# Nanobody variants against a Hyphomicrobiales cupin

Target, an (S)-ureidoglycine aminohydrolase cupin domain-containing protein from Hyphomicrobiales: MTGNPDAAMRLHRLGAAAEPPEESAPRPDRVIEGSPSFRTHVHYEAPDGRLFAGVWEATPGAWRVAYEEWEWCRLRSGRCVVTPDGGEPTTLGPGDAMVLEPGFTGVWSVIEPCAKDFVVMLPPEADEA

Starting nanobody (VHH, 121 residues): DVQLVESGGGLVQPGGSLRLSCAASGFTFSNYRMGWFRQAPGKEREFIGSITSRFGNPYYAVSEKGRFTISRDNSKNTLYLQMNSLRPEDTAVYYCAARFMFSRRLELDYWGQGTLVTVSS

A model of the two together, with the target as the first chain:
Amino acid sequence: MTGNPDAAMRLHRLGAAAEPPEESAPRPDRVIEGSPSFRTHVHYEAPDGRLFAGVWEATPGAWRVAYEEWEWCRLRSGRCVVTPDGGEPTTLGPGDAMVLEPGFTGVWSVIEPCAKDFVVMLPPEADEA
Amino acid sequence: DVQLVESGGGLVQPGGSLRLSCAASGFTFSNYRMGWFRQAPGKEREFIGSITSRFGNPYYAVSEKGRFTISRDNSKNTLYLQMNSLRPEDTAVYYCAARFMFSRRLELDYWGQGTLVTVSS
């Protein structure tokens, strides 16, 4: 019994790391509290380089964000609070999901170390440096 | 330590060809979108094109067509620029740059030191 090898190449499991995670942190001038750090596992990039899927991990802290991208995410573990500028805080725990649209500004606060599944889509001008 | 090192520059006659390489270390190359830039004496830095992280699909500046080809080999952590039909106007220092695949551009960019390409008789 042989499978379709082309079909297997079109399935990308999140959480099955093939590459080392990218380690990063918010810019220091955006940090509000603590010393948060990030690990980003990118498991899928679309051929045009504008859609990505993976797993993101963060340690406790708070920082300002301004989204140029569209993002869907769902928390795997931990606890965080996302607060829109001028709006009410939204608390997320395991299983909670949200969409952040381009133009969102606000604060991410990680209360307990978080891991989330994400899908990110960049606008067309994101590759113009 | 992130390091981008360009090589392959030199003197070439008009109409000639040259292949530049950019060797990368200190980061996971397959997570980074790579790009080529150049700066001629007395001019602002000019974007040539970029290439996606995993699929290796190039994108070229609107003004740049047909003579240059960008490629990468993720198994060798190397980015390439093939330049054909070179003209004296292509004389410049050529730089490679790296950006995390969906990071905000200016906050995480890495740059090489550059390699000089001179096109003259």

The target site combined a hydrophobic patch on the strands (Val42, Phe52, Phe118) with the acidic Glu22 and Glu45, a loop from Pro47 to Gly49, and an acidic C-terminal tail. The starting nanobody set CDR3 on the patch, CDR2 along Glu45 and the loop, and CDR1 against Glu22 and the tail. Numbering is sequential along each chain and follows no antibody scheme.

All structures and outcomes here were predicted, not measured, and real binding may differ. Each variant was compared with the baseline, meaning the best design up to that point.

## 1. Arg54→Pro

Under Arg54→Pro, the interface was predicted to become far weaker. In CDR2, Arg54 had hydrogen-bonded to the backbone of target Val42 and, through its own backbone, to target Glu45. The variant could not be placed reliably. Proline lacks both a long polar side chain and a backbone NH, so it probably could not maintain these bonds.

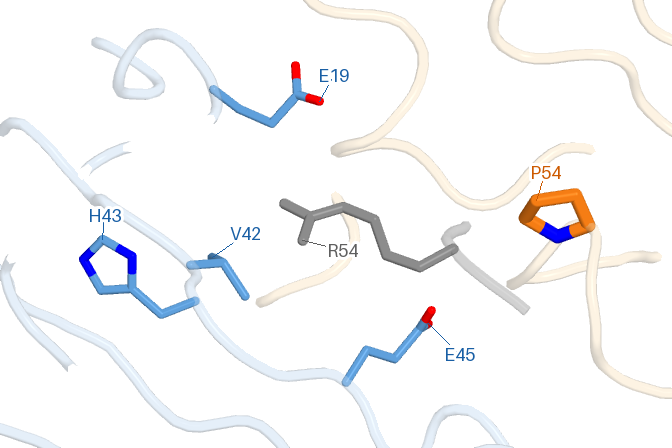
Arg54→Pro overlaid on the baseline pose, with the old side chain in gray, the new one in orange, and target Glu19, Val42, His43 and Glu45 in blue. Only one of the repeated predictions is pictured each time, with dashes for its possible hydrogen bonds; some don't hold up in repeat predictions, and the text doesn't count them.

## 2. Thr52→His

Thr52→His was expected to come out behind the baseline if tested. Thr52 of CDR2 had rested against target Gly49, and the variant's binding position was uncertain. An imidazole ring may have been too bulky for so close an approach to the loop.

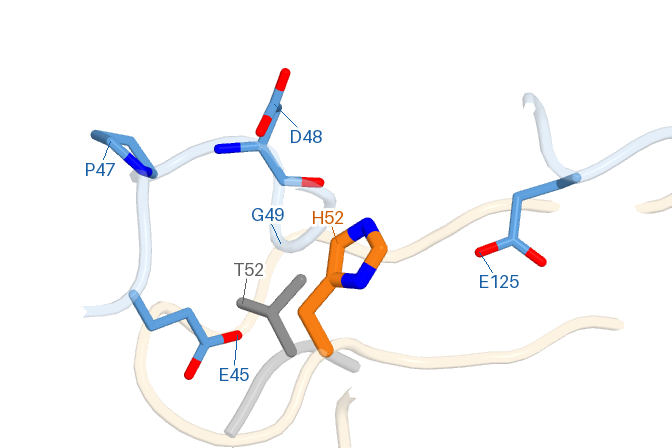
Thr52→His beside target Glu45, Pro47, Asp48, Gly49 and Glu125.

## 3. Phe55→Gly

For Phe55→Gly, the prediction was much weakened binding relative to the baseline. The CDR2 phenylalanine had lain against target Ala46 and Pro47, and no dependable pose emerged without it. Glycine offered those residues no side chain and may also have loosened CDR2.

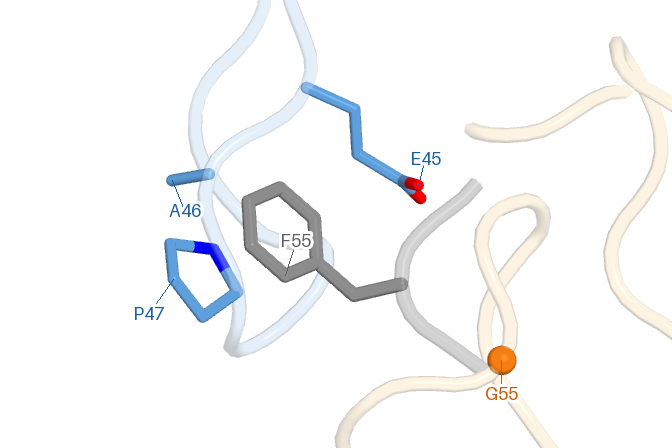
Phe55→Gly overlaid on the baseline pose, with target Glu45, Ala46 and Pro47.

## 4. Phe55→Lys

I read Phe55→Lys as a predicted loss for binding. It removed the same ring from target Ala46 and Pro47 and left the pose unsettled. A positive charge near target Glu45 was apparently not enough, perhaps because the long, flexible lysine fitted this spot poorly.

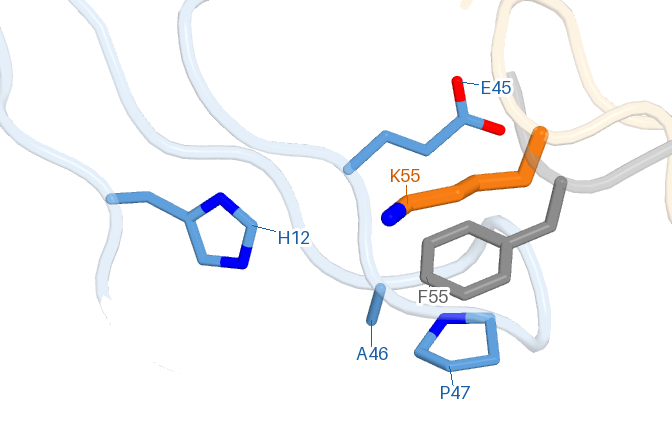
Phe55→Lys with target His12, Glu45, Ala46 and Pro47.

## 5. Met101→Phe

With Met101→Phe, the modelled interface became far weaker. Met101 of CDR3 had nestled among target Val42, Glu45 and Phe52. The variant gave no trustworthy pose, but a rigid ring plausibly could not follow a surface that suited the flexible, unbranched methionine.

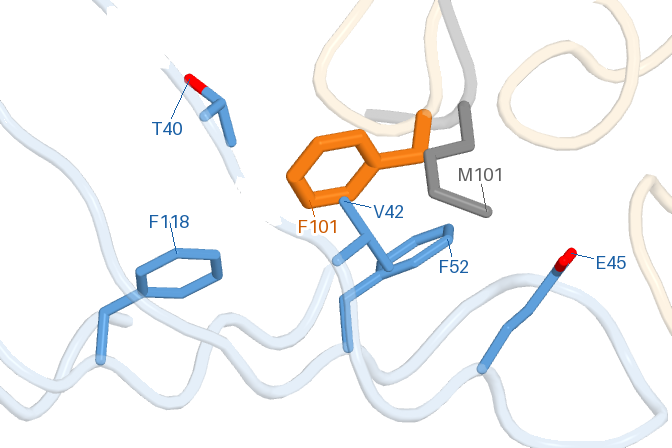
Met101→Phe among target Thr40, Val42, Glu45, Phe52 and Phe118.

## 6. Arg99→Leu and Glu107→Asp

Together, Arg99→Leu and Glu107→Asp were predicted to finish far behind the baseline. In CDR3, Arg99 had hydrogen-bonded to the backbone of target Ala126, and Glu107 had formed a salt bridge with target Arg27. Leucine has no side-chain donor, and aspartate has less reach than glutamate. The new contacts were uncertain, and either substitution could have caused the loss.

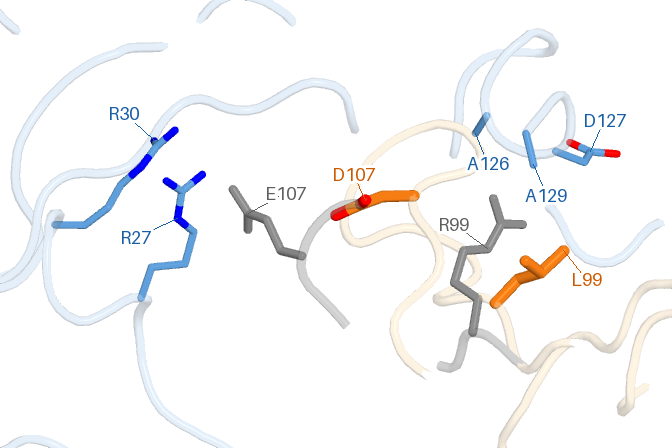
Arg99→Leu and Glu107→Asp overlaid on the baseline pose, with target Arg27, Arg30, Ala126, Asp127 and Ala129.

## 7. Arg54→Ile

The computed call on Arg54→Ile was greatly weakened binding. The arginine's hydrogen bonds to target Val42 and Glu45 gave way to an ill-defined pose. Isoleucine retains the backbone NH that proline lacks, so the two results suggested that the arginine side chain itself mattered on this acidic surface.

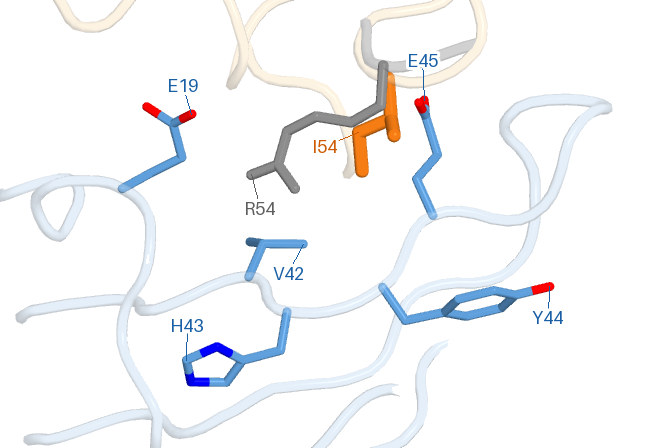
Arg54→Ile overlaid on the baseline pose, with target Glu19, Val42, His43, Tyr44 and Glu45.

## 8. Phe55→Ser

As I saw it, Phe55→Ser was a predicted gain for binding. Where the ring had leaned on target Ala46 and Pro47, Ser55 hydrogen-bonded to the Pro47 backbone and used its own backbone to bond with target Glu45. Elsewhere, binder Thr28 gained contact with target Pro20, while binder Arg105 left target Ala126.

A short hydroxyl side chain seemed to suit this exposed backbone in a way that phenylalanine, glycine and lysine had not. This variant became the baseline.

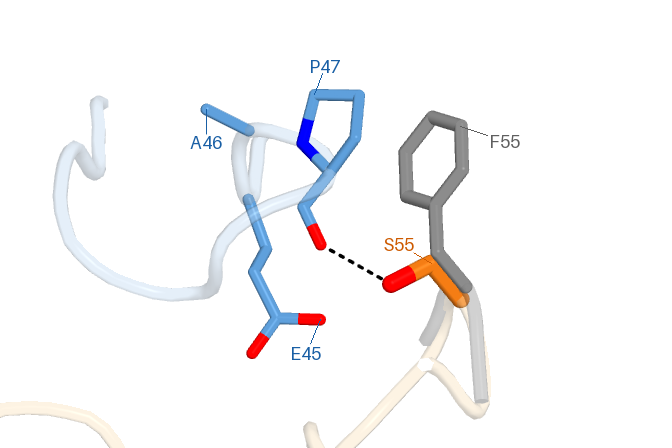
Phe55→Ser against target Glu45, Ala46 and Pro47.

## 9. Arg33→Gly

Under Arg33→Gly, the interface was expected to weaken sharply. In the new baseline, Arg33 of CDR1 had formed salt bridges with target Glu125 and Glu128. The glycine variant had no reliable placement, consistent with losing a charge that helped hold the acidic tail.

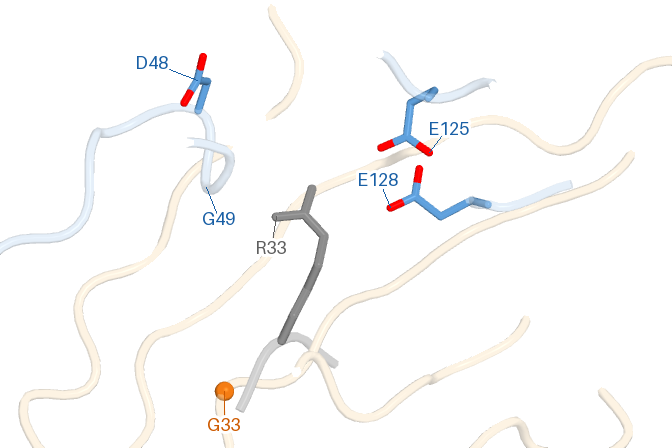
Arg33→Gly with target Asp48, Gly49, Glu125 and Glu128.

## 10. Met101→Ala

In a test, Met101→Ala would be expected to fall far behind the baseline. Methionine had packed against target Val42, Glu45 and Phe52, whereas the alanine complex was poorly defined. Alanine was probably too short to fill the space. Since phenylalanine had also lost, both reach and shape appeared to matter.

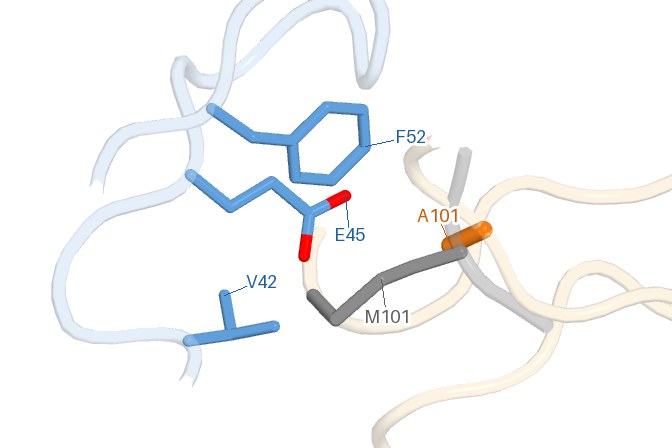
Met101→Ala facing target Val42, Glu45 and Phe52.

## 11. Phe102→Leu

For Phe102→Leu, the prediction was improved binding relative to the baseline. The CDR3 ring had touched target Thr40, Val42, Phe52, Phe118, Val120 and Leu122, of which leucine kept Val42, Phe52 and Phe118. Binder Ser55 gained a further hydrogen bond to target Glu45. Binder Arg104 no longer sat near the like charge of target Arg30, although it lost its packing with target Glu68, and binder Glu107 lost a salt bridge to that same Arg30.

The smaller hydrophobe may have let its neighbours settle better while still covering the centre of the patch. Leu102 joined Ser55 in the baseline.

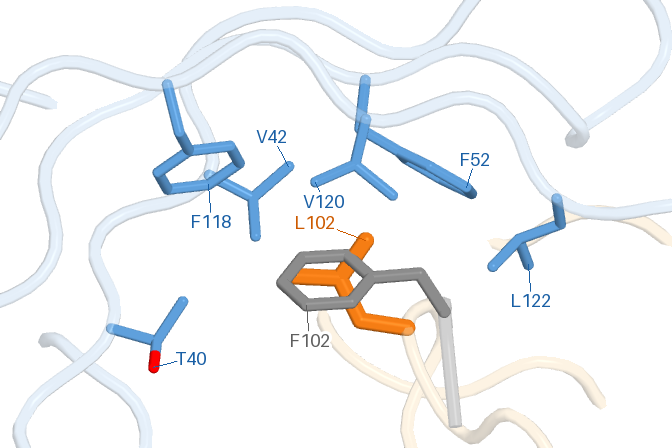
Phe102→Leu among target Thr40, Val42, Phe52, Phe118, Val120 and Leu122.

## 12. Ser30→Arg

I took Ser30→Arg to be a large loss for predicted binding. Ser30 of CDR1 had touched and hydrogen-bonded to target Glu19, and arginine formed a salt bridge there instead. However, binder Thr28 came away from target Pro20, and binder Asn31 lost its hydrogen bonds to target Glu22 and the Pro20 backbone. Accommodating the long side chain apparently cost CDR1 more than the charge pair returned.

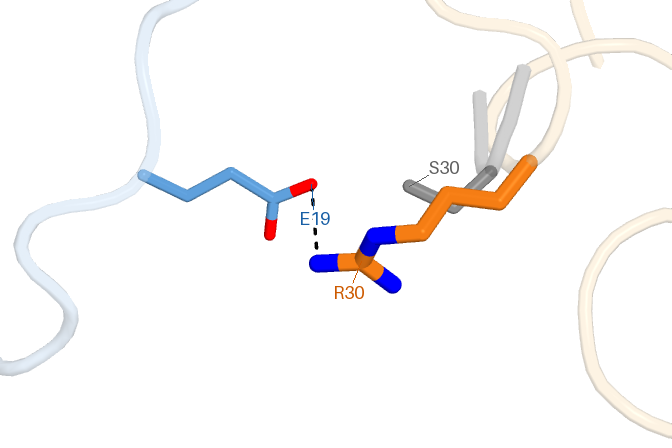
Ser30→Arg next to target Glu19.

## 13. Ser55→Gly and Met101→Pro

Under Ser55→Gly with Met101→Pro, the computed interface became far weaker. Binder Ser55 had hydrogen-bonded to target Glu45, and binder Met101 had covered target Val42, Glu45 and Phe52. No credible pose was obtained. Both positions had already been sensitive to substitution, so the loss could not be assigned to either alone.

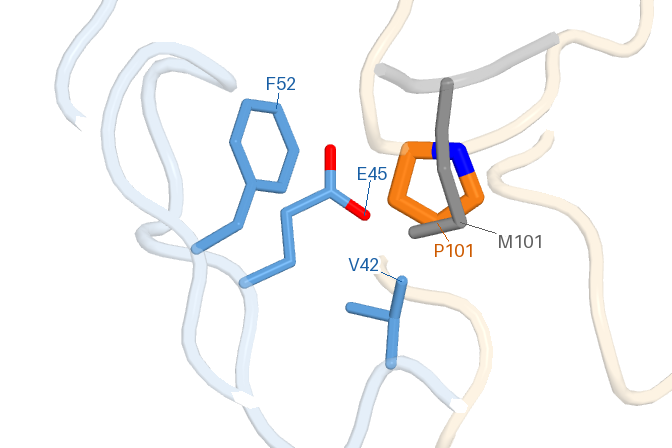
Met101→Pro with target Val42, Glu45 and Phe52.

## 14. Thr52→Ser

Thr52→Ser was predicted to trail the baseline by a wide margin. Serine kept the hydroxyl of binder Thr52 but dropped its methyl group, which may have supported packing on target Gly49 or steadied CDR2 in this background. With the variant's pose uncertain, the contacts did not explain so large an effect.

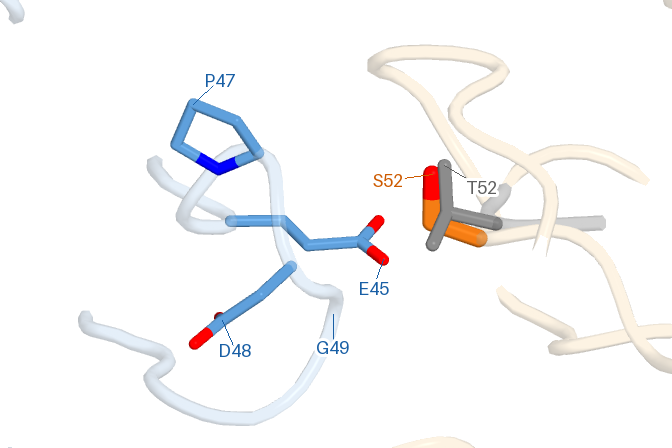
Thr52→Ser near target Glu45, Pro47, Asp48 and Gly49.

## 15. Thr52→Ser and Asn57→Thr

The computed call on Thr52→Ser with Asn57→Thr was much weakened binding. In CDR2, Ser52 only grazed target Glu45, Pro47 and Gly49, while Thr57 preserved the asparagine's hydrogen bond to the Pro47 backbone. Binder Tyr59 gained packing with target Asp48, as did binder Arg104 with target Glu68. These additions did not offset the loss already seen with Ser52 alone.

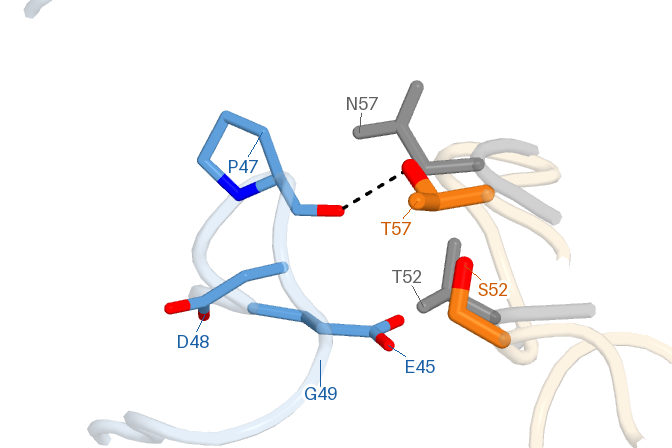
Thr52→Ser and Asn57→Thr along target Glu45, Pro47, Asp48 and Gly49.

## 16. Thr52→Ser and Leu108→Tyr

On my reading, Thr52→Ser with Leu108→Tyr was a predicted gain for binding. Binder Ser52 merely brushed target Glu45 and Gly49, and CDR3 position 108 made no consistent target contact as either residue. Binder Ser55 gained packing with target Pro47. Binder Asn57 moved its hydrogen bond from the backbone of target Pro47 to that of Asp48 and also packed there, while binder Arg33 lost its salt bridge to target Glu128.

Only Tyr108 separated this design from variant 14, so it accounted for the recovery in the Ser52 background. Its action was presumably indirect, perhaps through the shape of CDR3, but the contacts did not show how. Both substitutions entered the baseline.

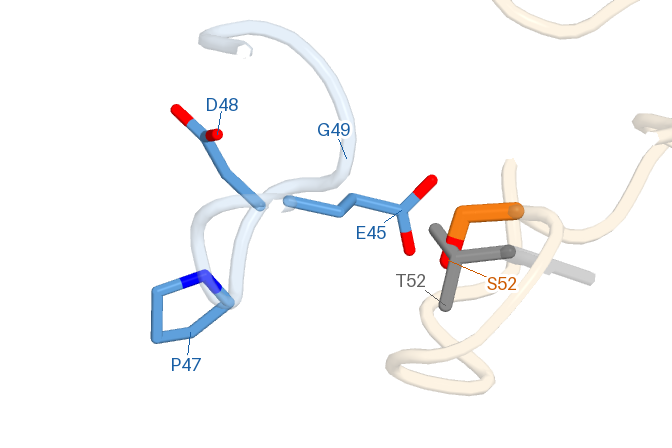
Thr52→Ser with target Glu45, Pro47, Asp48 and Gly49.

## 17. Tyr32→Arg

With Tyr32→Arg, the interface was predicted to become much weaker. Tyr32 of CDR1 had both packed against and hydrogen-bonded to target Glu22, and the variant could not be positioned with confidence. A complementary charge apparently could not replace the fit of the ring and its hydroxyl.

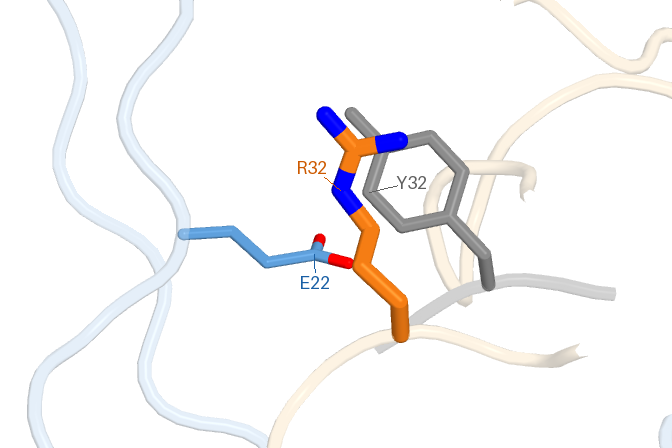
Tyr32→Arg beside target Glu22.

## 18. Ser30→Gly

If tested, Ser30→Gly was expected to come out about level with the baseline. Glycine gave up the serine's hydrogen bond to target Glu19 and scarcely reached that residue. Binder Thr28 lost contact with target Pro20, and binder Arg54 lost a salt bridge to Glu19. These contacts seemed to contribute little, which suggested that the large loss with arginine here owed more to disturbing binder Asn31. The baseline kept Ser30.

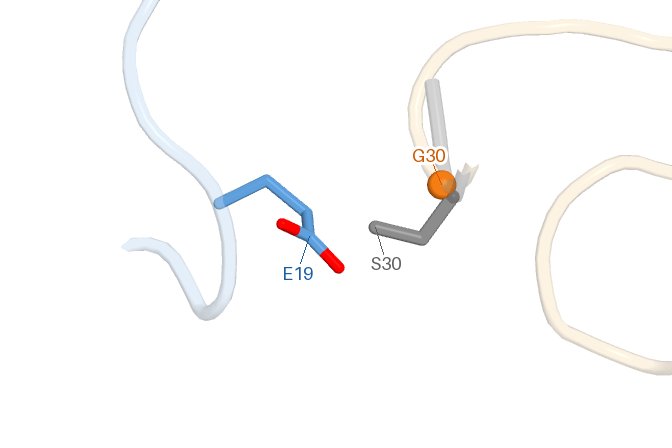
Ser30→Gly next to target Glu19.

## The best design and what the target favored

The best design carried Thr52→Ser, Phe55→Ser, Phe102→Leu and Leu108→Tyr, and it was predicted to bind far better than the start, with a confidently modelled interface.

Its sequence: DVQLVESGGGLVQPGGSLRLSCAASGFTFSNYRMGWFRQAPGKEREFIGSISSRSGNPYYAVSEKGRFTISRDNSKNTLYLQMNSLRPEDTAVYYCAARFMLSRRLEYDYWGQGTLVTVSS

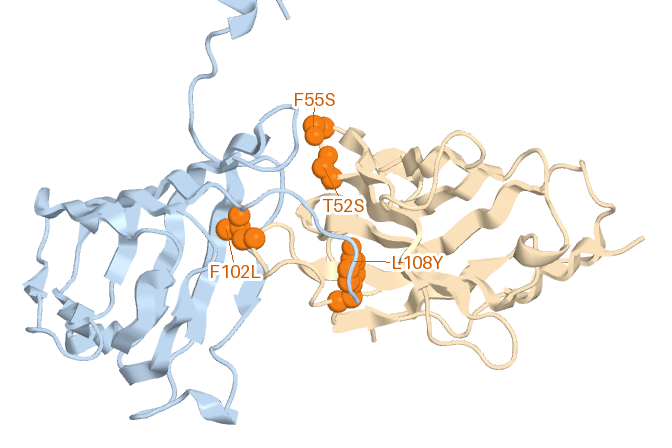
The whole final complex, with the target in pale blue, the binder in pale orange and the side chains that differ from the start as orange spheres.

Over the target's Val42, Phe52 and Phe118 patch, the predictions favored medium-sized, non-aromatic hydrophobes: methionine at binder position 101 and leucine at 102. Along target Val42 to Asp48, they favored hydrogen bonding from CDR2, supplied by Arg54, a small polar Ser55 and Asn57. Binder Ser52 was favored only alongside Tyr108, which was never tried alone.

The acidic surfaces called for well-placed partners. In the final model, binder Arg33 and Arg99 paired with target Glu125, binder Arg105 paired with target Glu68, and the neutral binder residues Asn31 and Tyr32 hydrogen-bonded to target Glu22.

On the binder, the predictions argued against removing Arg33 or Arg54, shrinking Met101 or making it aromatic, and placing histidine at 52 or glycine at 55. They also disfavored adding positive charge at 30, 32 or 55, where fit appeared to count for more than attraction to a nearby glutamate.